The target is a DUF3828 domain-containing protein from Rahnella.

Target sequence: MRSFILMIMLSLAGCATHQSAEQRVETFYRQHLNSLVKPDQDMNINSPLNDEYIAVDTRHRISEILAIPEQEIISSDYFTYTQDYAPEWIDKLSVTNIHDFMGGKLADVNIGIEEGKTLKLAVYLKKEDEEWKIYRVHNVSDDDEQNIFDDYAISSARHYADNN

Starting minibinder sequence: SSSSYTLEELSKRTEKIVENSNKLAEEEPGELSEILKELIKQFQEAFDKFKSGEISKAEFKKQLKEIRRQAKKDGGFYEFVIALWQFKQRLN

Modelled complex:
């Protein structure tokens, strides 16, 4: 009786707490895209979803940058590189090519955009508190990045805002 | 995580966006200039309605999204689209 209950508890805890990096990325993107299609929603960095799936330093950096007036570091939703999203594009979501990268994971993420096309993203993950968290997103299709880790750019944006 | 902007701060930002976007509209050839000027007018009117309480914050965010979508479709107008997207983030 006691041993059977312990085995069940361990099995359920294991299944409930240890998603693969691929599962984490797919779950985040599916939920995030479903949020973006709502008429009055854009990126909300302080959401419970972001708290669970996004690295803490990344959330703090995005929040700080978005609070700076006239900053030119973040010009679209950080995780999709879009300013708008449509429900009919969600079905094109795919997560592929998950592999080791510099002590973490890197995945190819394709999202649907206008005219049946896709946008390819490189999504970087690391472990925080035993969970895979997204910490960086690169726009592969346009070879462009909203560089939230450029401390000089952030400092420059703050100085400009303070003096204007 | 930051405090939201006051209506006075949002008003100053709106004036700046309108001013800058009208300068961009003067640089557009013919028909595109007038199209962008109409979109800027829609933005200013939506903000005025929000400021007066005629429309809610949620309705204002929805109108901003619609204006951005129309701007992209009509002429791209990416500087205007980006400015409106960044403005909207200050309402959260």
């Amino acid at each position: 009786m006691r041993s059977f209950i312990l085995m069940i508890m361990l099995s359920l805890a294991g299944c409930a707490t240890h998603q693969s990096a691929e599962q984490r990325v797919e779950t985040f993107y599916r939920q995030h895209l479903n949020s973006l299609v709502k008429p009055d929603q854009d990126m909300n960095i302080n959401s419970p979803l972001n708290d669970e799936y996004i690295a803490v330093d990344t959330r703090h950096r995005i929040s700080e940058i978005l609070a700076i007036p006239e900053q030119e570091i973040i010009s679209s939703d950080y995780f999709t590189y879009t300013q708008d999203y449509a429900p009919e594009w969600i079905d094109k979501l795919s997560v592929t090519n998950i592999h080791d990268f510099m002590g973490g994971k890197l995945a190819d993420v394709n999202i649907g955009i206008e005219e049946g096309k896709t946008l390819k993203l490189a999504v970087y993950l690391k472990k925080e508190d035993e969970e895979w968290k997204i910490y960086r997103v690169h726009n592969v299709s346009d070879d462009d990045e909203q560089n939230i880790f450029d401390d000089y750019a952030i400092s420059s944006a703050r100085h400009y805002a303070d003096n204007n | 995580s930051s405090s939201s902007y006051t209506l006075e701060e949002l008003s100053k930002r709106t004036e700046k966006i309108v001013e800058n976007s009208n300068k961009l509209a003067e640089e557009e050839p013919g028909e595109l200039s007038e199209i962008l000027k109409e979109l800027i007018k829609q933005f200013q009117e939506a903000f005025d309605k929000f400021k007066s309480g005629e429309i809610s914050k949620a309705e204002f965010k929805k109108q901003l999204k619609e204006i951005r979508r129309q701007a992209k479709k009509d002429g791209g107008f990416y500087e205007f689209v980006i400015a409106l997207w960044q403005f909207k983030q200050r309402l959260n």

All structures and binding effects described here are predicted by computation, and none has been measured.

## Step 1: Tyr5 and Arg68

With leucine in place of Tyr5 and histidine in place of Arg68, the binder ranks far lower and has no reliable pose. In the parent sequence, loop residue Tyr5 hydrogen bonds to the target's Ala67 backbone, while Arg68 in helix 3 pairs with target Asp42 and bonds to the Gln83 backbone. Either loss could be responsible, and both mutations are dropped.

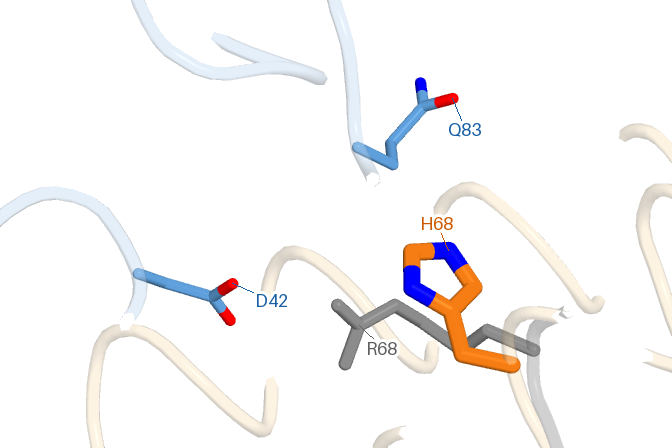
Histidine in place of Arg68, overlaid on the parent's pose near target Asp42 and Gln83, with the old side chain gray, the new one orange and target residues blue. Only one of the repeated predictions is pictured each time, with dashes for its possible hydrogen bonds; a bond that most other predictions lack is treated as absent in the text.

## Step 2: Ser1 and Arg69

Asparagine in place of Ser1, together with glutamine in place of Arg69, is predicted to be harmless. The binder's first residue hardly meets the target anyway. In helix 3, glutamine gives up arginine's salt bridge to target Asp84 and its bond to the target's Tyr85 backbone, which suggests these are dispensable here. The parent sequence stays.

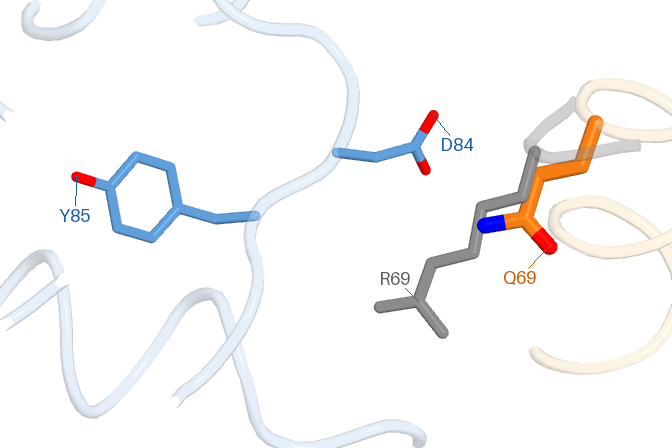
Glutamine in place of Arg69, near target Asp84 and Tyr85.

## Step 3: Arg90

Valine in place of Arg90 ranks better and enters the parent sequence. This helix 4 arginine only grazes target Leu66, Ile68 and Pro69, and valine only grazes Leu66. Elsewhere, binder Arg13 trades its salt bridge with Glu70 for a bond to the Ala67 backbone, binder Asn20 bonds to Glu70, and binder Lys72 pairs with Asp84, while Arg68 loses its Gln83 bond. Removing a long, charged side chain from beside nonpolar residues may let the binder settle differently.

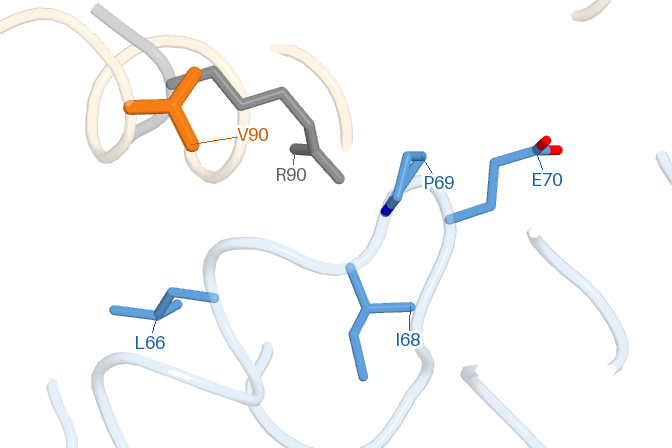
Valine in place of Arg90, near target Leu66, Ile68, Pro69 and Glu70.

## Step 4: Val81 and Ile82

Threonine in place of both Val81 and Ile82 is predicted to be helpful, and the pair is carried forward. Both new helix 4 residues hydrogen bond to target Gln83, which valine only brushed, and Thr82 keeps isoleucine's packing against target Ser75. Threonine retains the branched shape while adding a hydroxyl, which plausibly suits this polar loop. Neither mutation is tested alone.

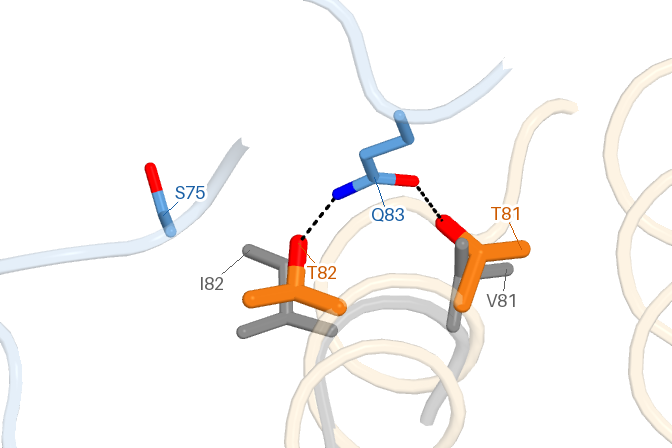
Threonine in place of Val81 and Ile82, near target Ser75 and Gln83.

## Step 5: Lys61 and Trp85

Serine in place of Lys61 with threonine in place of Trp85 ranks far worse, leaving no dependable pose, and is discarded. Lys61 in helix 3 only skims target Gln41. Trp85 in helix 4 lies against target Leu66, Ile74, Ser75, Ser76, Asp77 and Gln83, a surface threonine is too small to cover, so this mutation is the likelier cause.

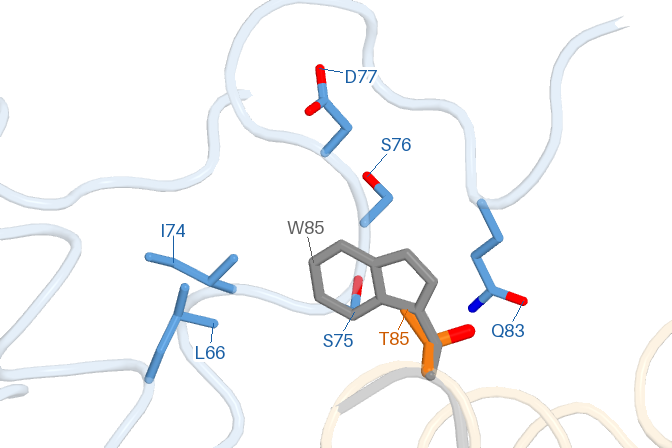
Threonine in place of Trp85, overlaid on the parent's pose near target Leu66, Ile74 to Asp77 and Gln83.

## Step 6: Ser2

Asparagine in place of Ser2 leaves the ranking essentially unchanged and is not adopted. Serine in the binder's opening loop has no stable contact, and asparagine reaches target Asn46 and Ser63 only faintly.

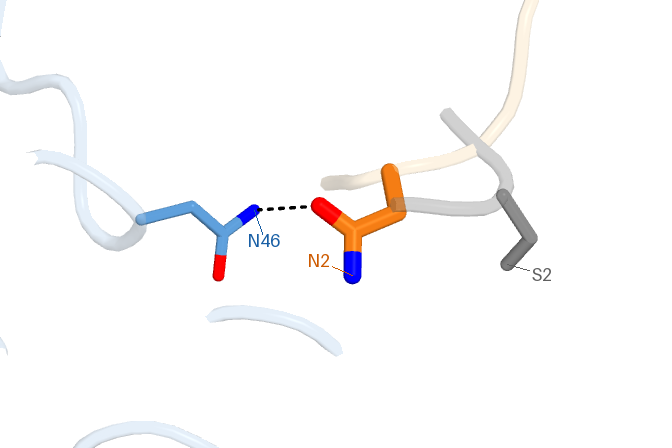
Asparagine in place of Ser2, near target Asn46.

## Step 7: Arg13

The design ranks lower with isoleucine in place of Arg13, so arginine stays. This helix 1 position still packs against target Pro69, but a hydrocarbon side chain cannot bond to the target's Ala67 backbone. Binder Asn20 also loses its bond to Glu70. New contacts from binder Tyr5, Lys16 and Lys65 apparently do not compensate.

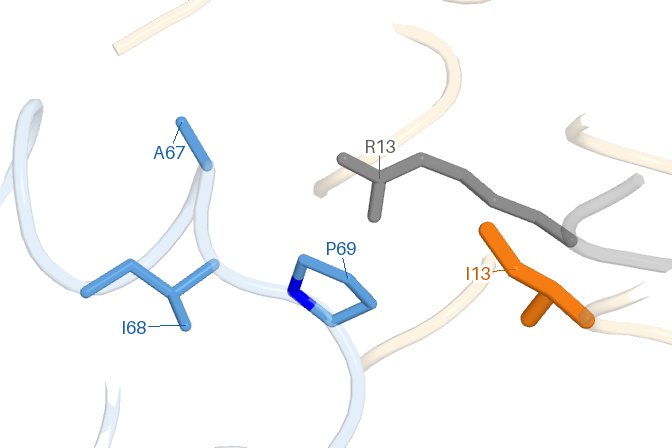
Isoleucine in place of Arg13, near target Ala67, Ile68 and Pro69.

## Step 8: Gln86

Serine in place of Gln86 is predicted to be harmful and is not kept. From helix 4, glutamine hydrogen bonds to the backbone of target Gln71 and Ile74, and serine seems too short to do so. Binder Lys88 and Gln89 gain contacts with target Asp42, without making up the difference.

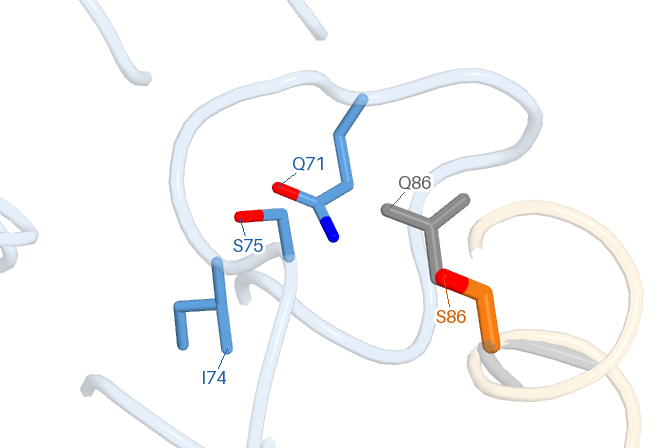
Serine in place of Gln86, near target Gln71, Ile74 and Ser75.

## Step 9: Lys65 and Gln86

Combining serine in place of Lys65 with phenylalanine in place of Gln86 ranks far lower, with no trustworthy pose, and the parent sequence stands. Lys65 in helix 3 has only light contacts at this stage, with target Leu36 to Pro39 and Asp84. Phenylalanine puts a bulky ring where glutamine bonded to the target's backbone, a plausible cause, though serine may contribute.

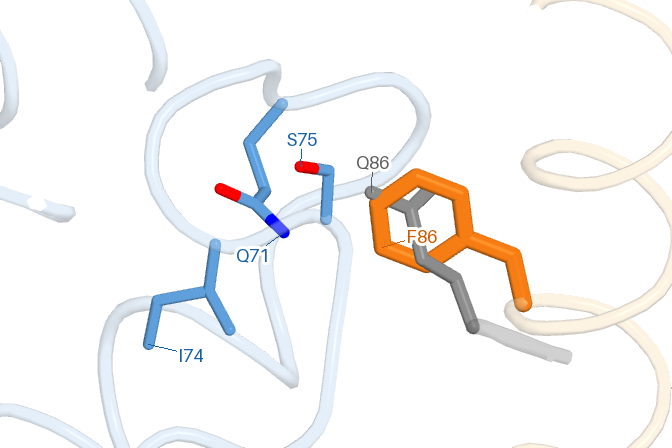
Phenylalanine in place of Gln86, near target Gln71, Ile74 and Ser75.

## Step 10: Arg68 and Trp85

Histidine in place of Arg68 plus tyrosine in place of Trp85 ranks worse and is set aside. Histidine exchanges the salt bridge to target Asp84 for packing and a hydrogen bond with Gln83. Tyrosine keeps much of tryptophan's footprint, adding target Met43 and a bond to the Asp77 backbone, but loses Leu66 and Ile74. An aromatic ring may be enough to preserve the pose, though the cost cannot be assigned to either mutation.

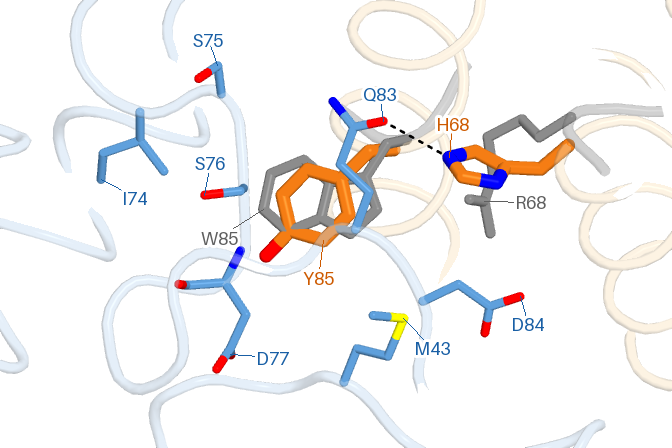
Tyrosine in place of Trp85 and histidine in place of Arg68, near target Met43, Ile74 to Asp77, Gln83 and Asp84.

## Step 11: Arg13

Histidine in place of Arg13 ranks lower and is dropped. Like isoleucine, it packs against target Pro69 but misses the Ala67 backbone, even as binder Tyr5 moves against Ala67. Polarity alone seems insufficient without arginine's reach.

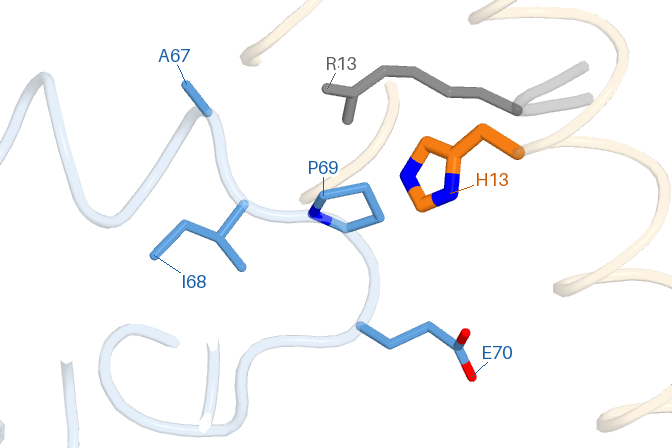
Histidine in place of Arg13, near target Ala67 to Glu70.

## Step 12: Trp85

Asparagine in place of Trp85 is predicted to be very harmful, and tryptophan remains. No credible pose is found. As a lone mutation, it ties the loss to this position, probably because a small amide cannot replace the broad ring lying across target Leu66 and the Ile74 to Asp77 stretch.

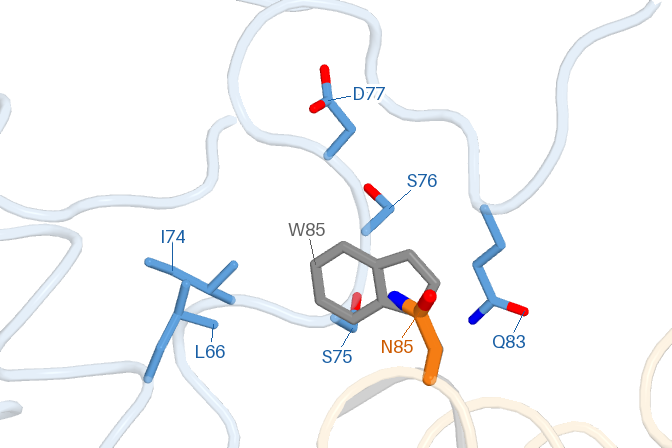
Asparagine in place of Trp85, overlaid on the parent's pose near target Leu66, Ile74 to Asp77 and Gln83.

## Step 13: Arg68 and Trp85

With asparagine in place of Arg68 and arginine in place of Trp85, the design ranks far worse, lacks a reliable pose and is discarded. Asparagine removes the charge that paired with target Asp84. Arginine is large, but flexible and charged, so it probably cannot mimic tryptophan's packing, although the two effects are not separated.

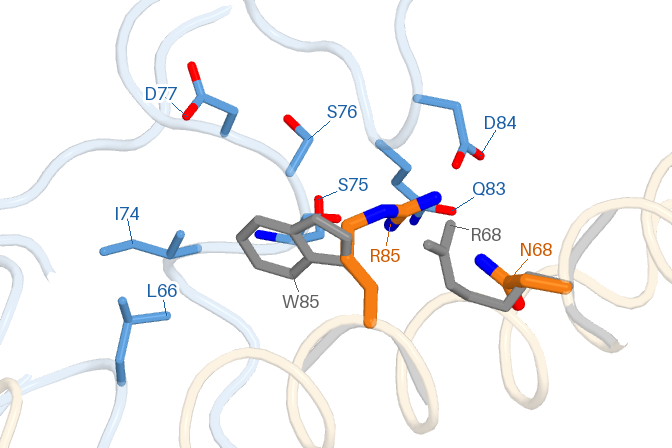
Arginine in place of Trp85 and asparagine in place of Arg68, overlaid on the parent's pose near target Leu66, Ile74 to Asp77, Gln83 and Asp84.

## Step 14: Lys72

Arginine in place of Lys72 ranks higher and joins the parent sequence. Its own contacts do not explain this: the helix 3 lysine bonded to target Gln83 and paired with Asp84, whereas arginine merely brushes Gln83. The benefit may be indirect, as binder Lys65 gains bonds to the backbone of target Lys38 and Gln41, and binder Arg68 switches from Asp84 to Asp42.

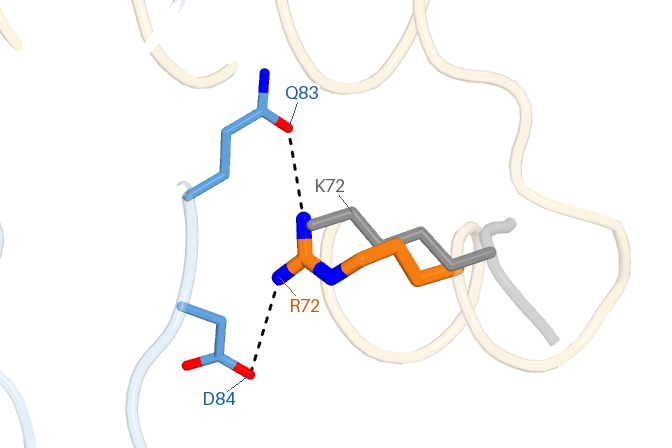
Arginine in place of Lys72, near target Gln83 and Asp84.

## Step 15: Arg69 and Gln86

Histidine in place of Arg69 alongside asparagine in place of Gln86 ranks far lower, and neither is kept. Histidine loses the salt bridge to target Asp84, which binder Arg68 takes over. Asparagine, a carbon shorter than glutamine, no longer bonds to the target's Gln71 and Ile74 backbone. Steps 2 and 8 suggest that position 86 matters more, without proving it.

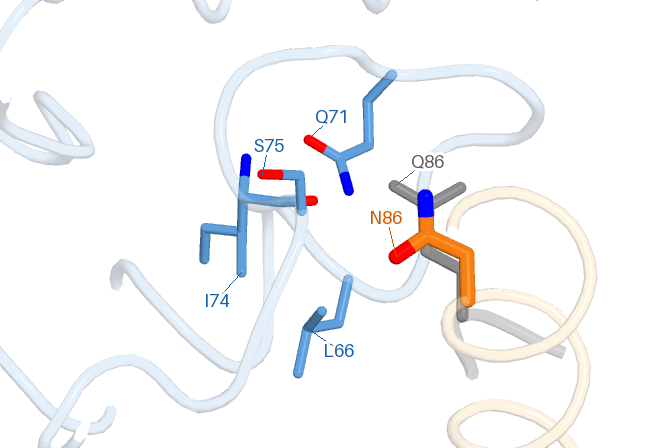
Asparagine in place of Gln86, near target Leu66, Gln71, Ile74 and Ser75.

## Step 16: Arg13 and Ala58

Leucine in place of Arg13 with aspartate in place of Ala58 is predicted to be harmful, so the parent sequence stands. Leucine forfeits the bond to target Ala67, which binder Tyr5 picks up, and only grazes Pro69. Aspartate in helix 3 loses alanine's faint contact with target Asp40, perhaps through charge repulsion. Binder Asn20, Lys88 and Asn92 also lose hydrogen bonds, and either mutation may contribute.

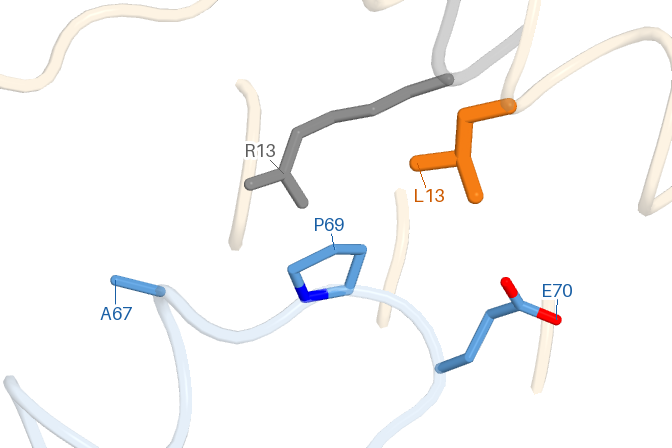
Leucine in place of Arg13, near target Ala67, Pro69 and Glu70.

## Step 17: Arg69 and Lys88

The pairing of tyrosine in place of Arg69 and histidine in place of Lys88 ranks worse and is not retained. Tyrosine scarcely meets target Asp84. In helix 4, histidine packs against target Met43 but gives up lysine's salt bridge to Asp42 and bond to the Asp40 backbone. Binder Arg68 also leaves Asp42 for Asp84, so weaker charge pairing with this acidic loop is a likely explanation.

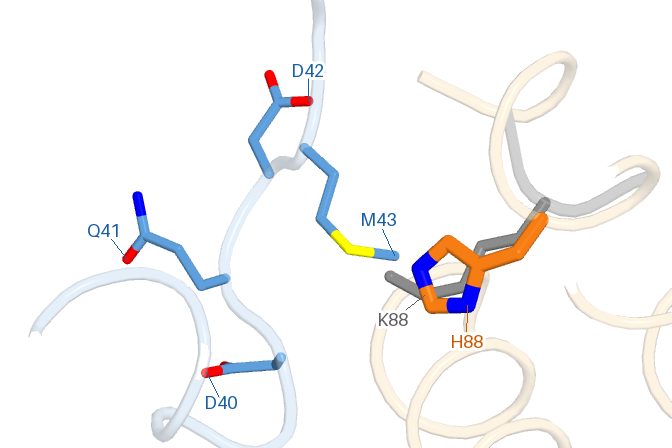
Histidine in place of Lys88, near target Asp40 to Met43.

## Step 18: Arg72

Asparagine in place of Arg72 ranks lower, and arginine stays. Only a light contact with target Gln83 is lost, and binder Lys65 gains a salt bridge to Asp84, so the contacts explain little. A long, positive side chain may suit this acidic neighborhood.

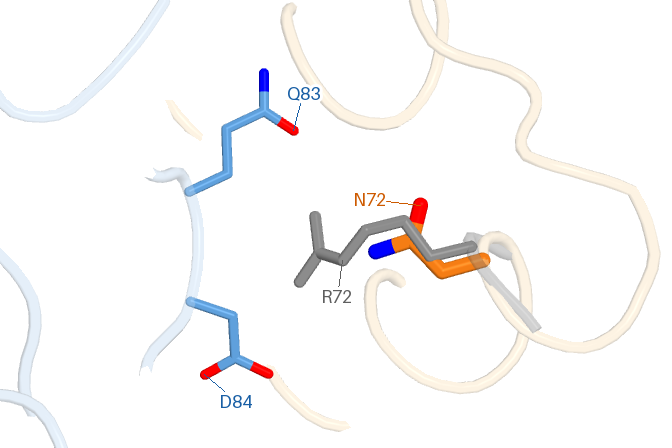
Asparagine in place of Arg72, near target Gln83 and Asp84.

## What this target wants

The best design comes from step 14 and carries Arg72, Thr81, Thr82 and Val90. It ranks far better than the start, with a confidently predicted interface.

Final sequence: SSSSYTLEELSKRTEKIVENSNKLAEEEPGELSEILKELIKQFQEAFDKFKSGEISKAEFKKQLKEIRRQARKDGGFYEFTTALWQFKQVLN

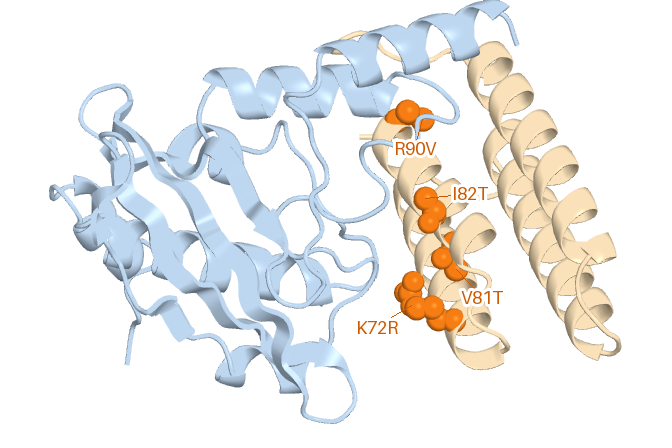
The final complex, with the target pale blue, the binder pale orange and the side chains that differ from the start as orange spheres.

The predictions favor an interface centered on the binder's helix 4. Position 85 wants tryptophan, spread across target Met43, Leu66, Ile74 to Asp77 and Gln83. Position 86 wants glutamine, long enough to bond to the target's Gln71 and Ile74 backbone. Threonines at 81 and 82 together supply hydroxyls for target Gln83, and compact valine is preferred to arginine at 90.

Around this core, the predictions favor long, positive binder side chains: Arg13 for the target's Ala67 backbone, and Arg72, whose benefit appears indirect. Arg68 and Lys88 pair with target Asp42 and Lys65 bonds to the nearby backbone, though these three are only changed alongside other residues. The binder's first two positions look tolerant, and glutamine appears acceptable at 69.

The predictions argue against small or nonaromatic residues at 85, shorter or nonpolar ones at 13 and 86, and removing positive charge near the target's Asp40 and Asp42.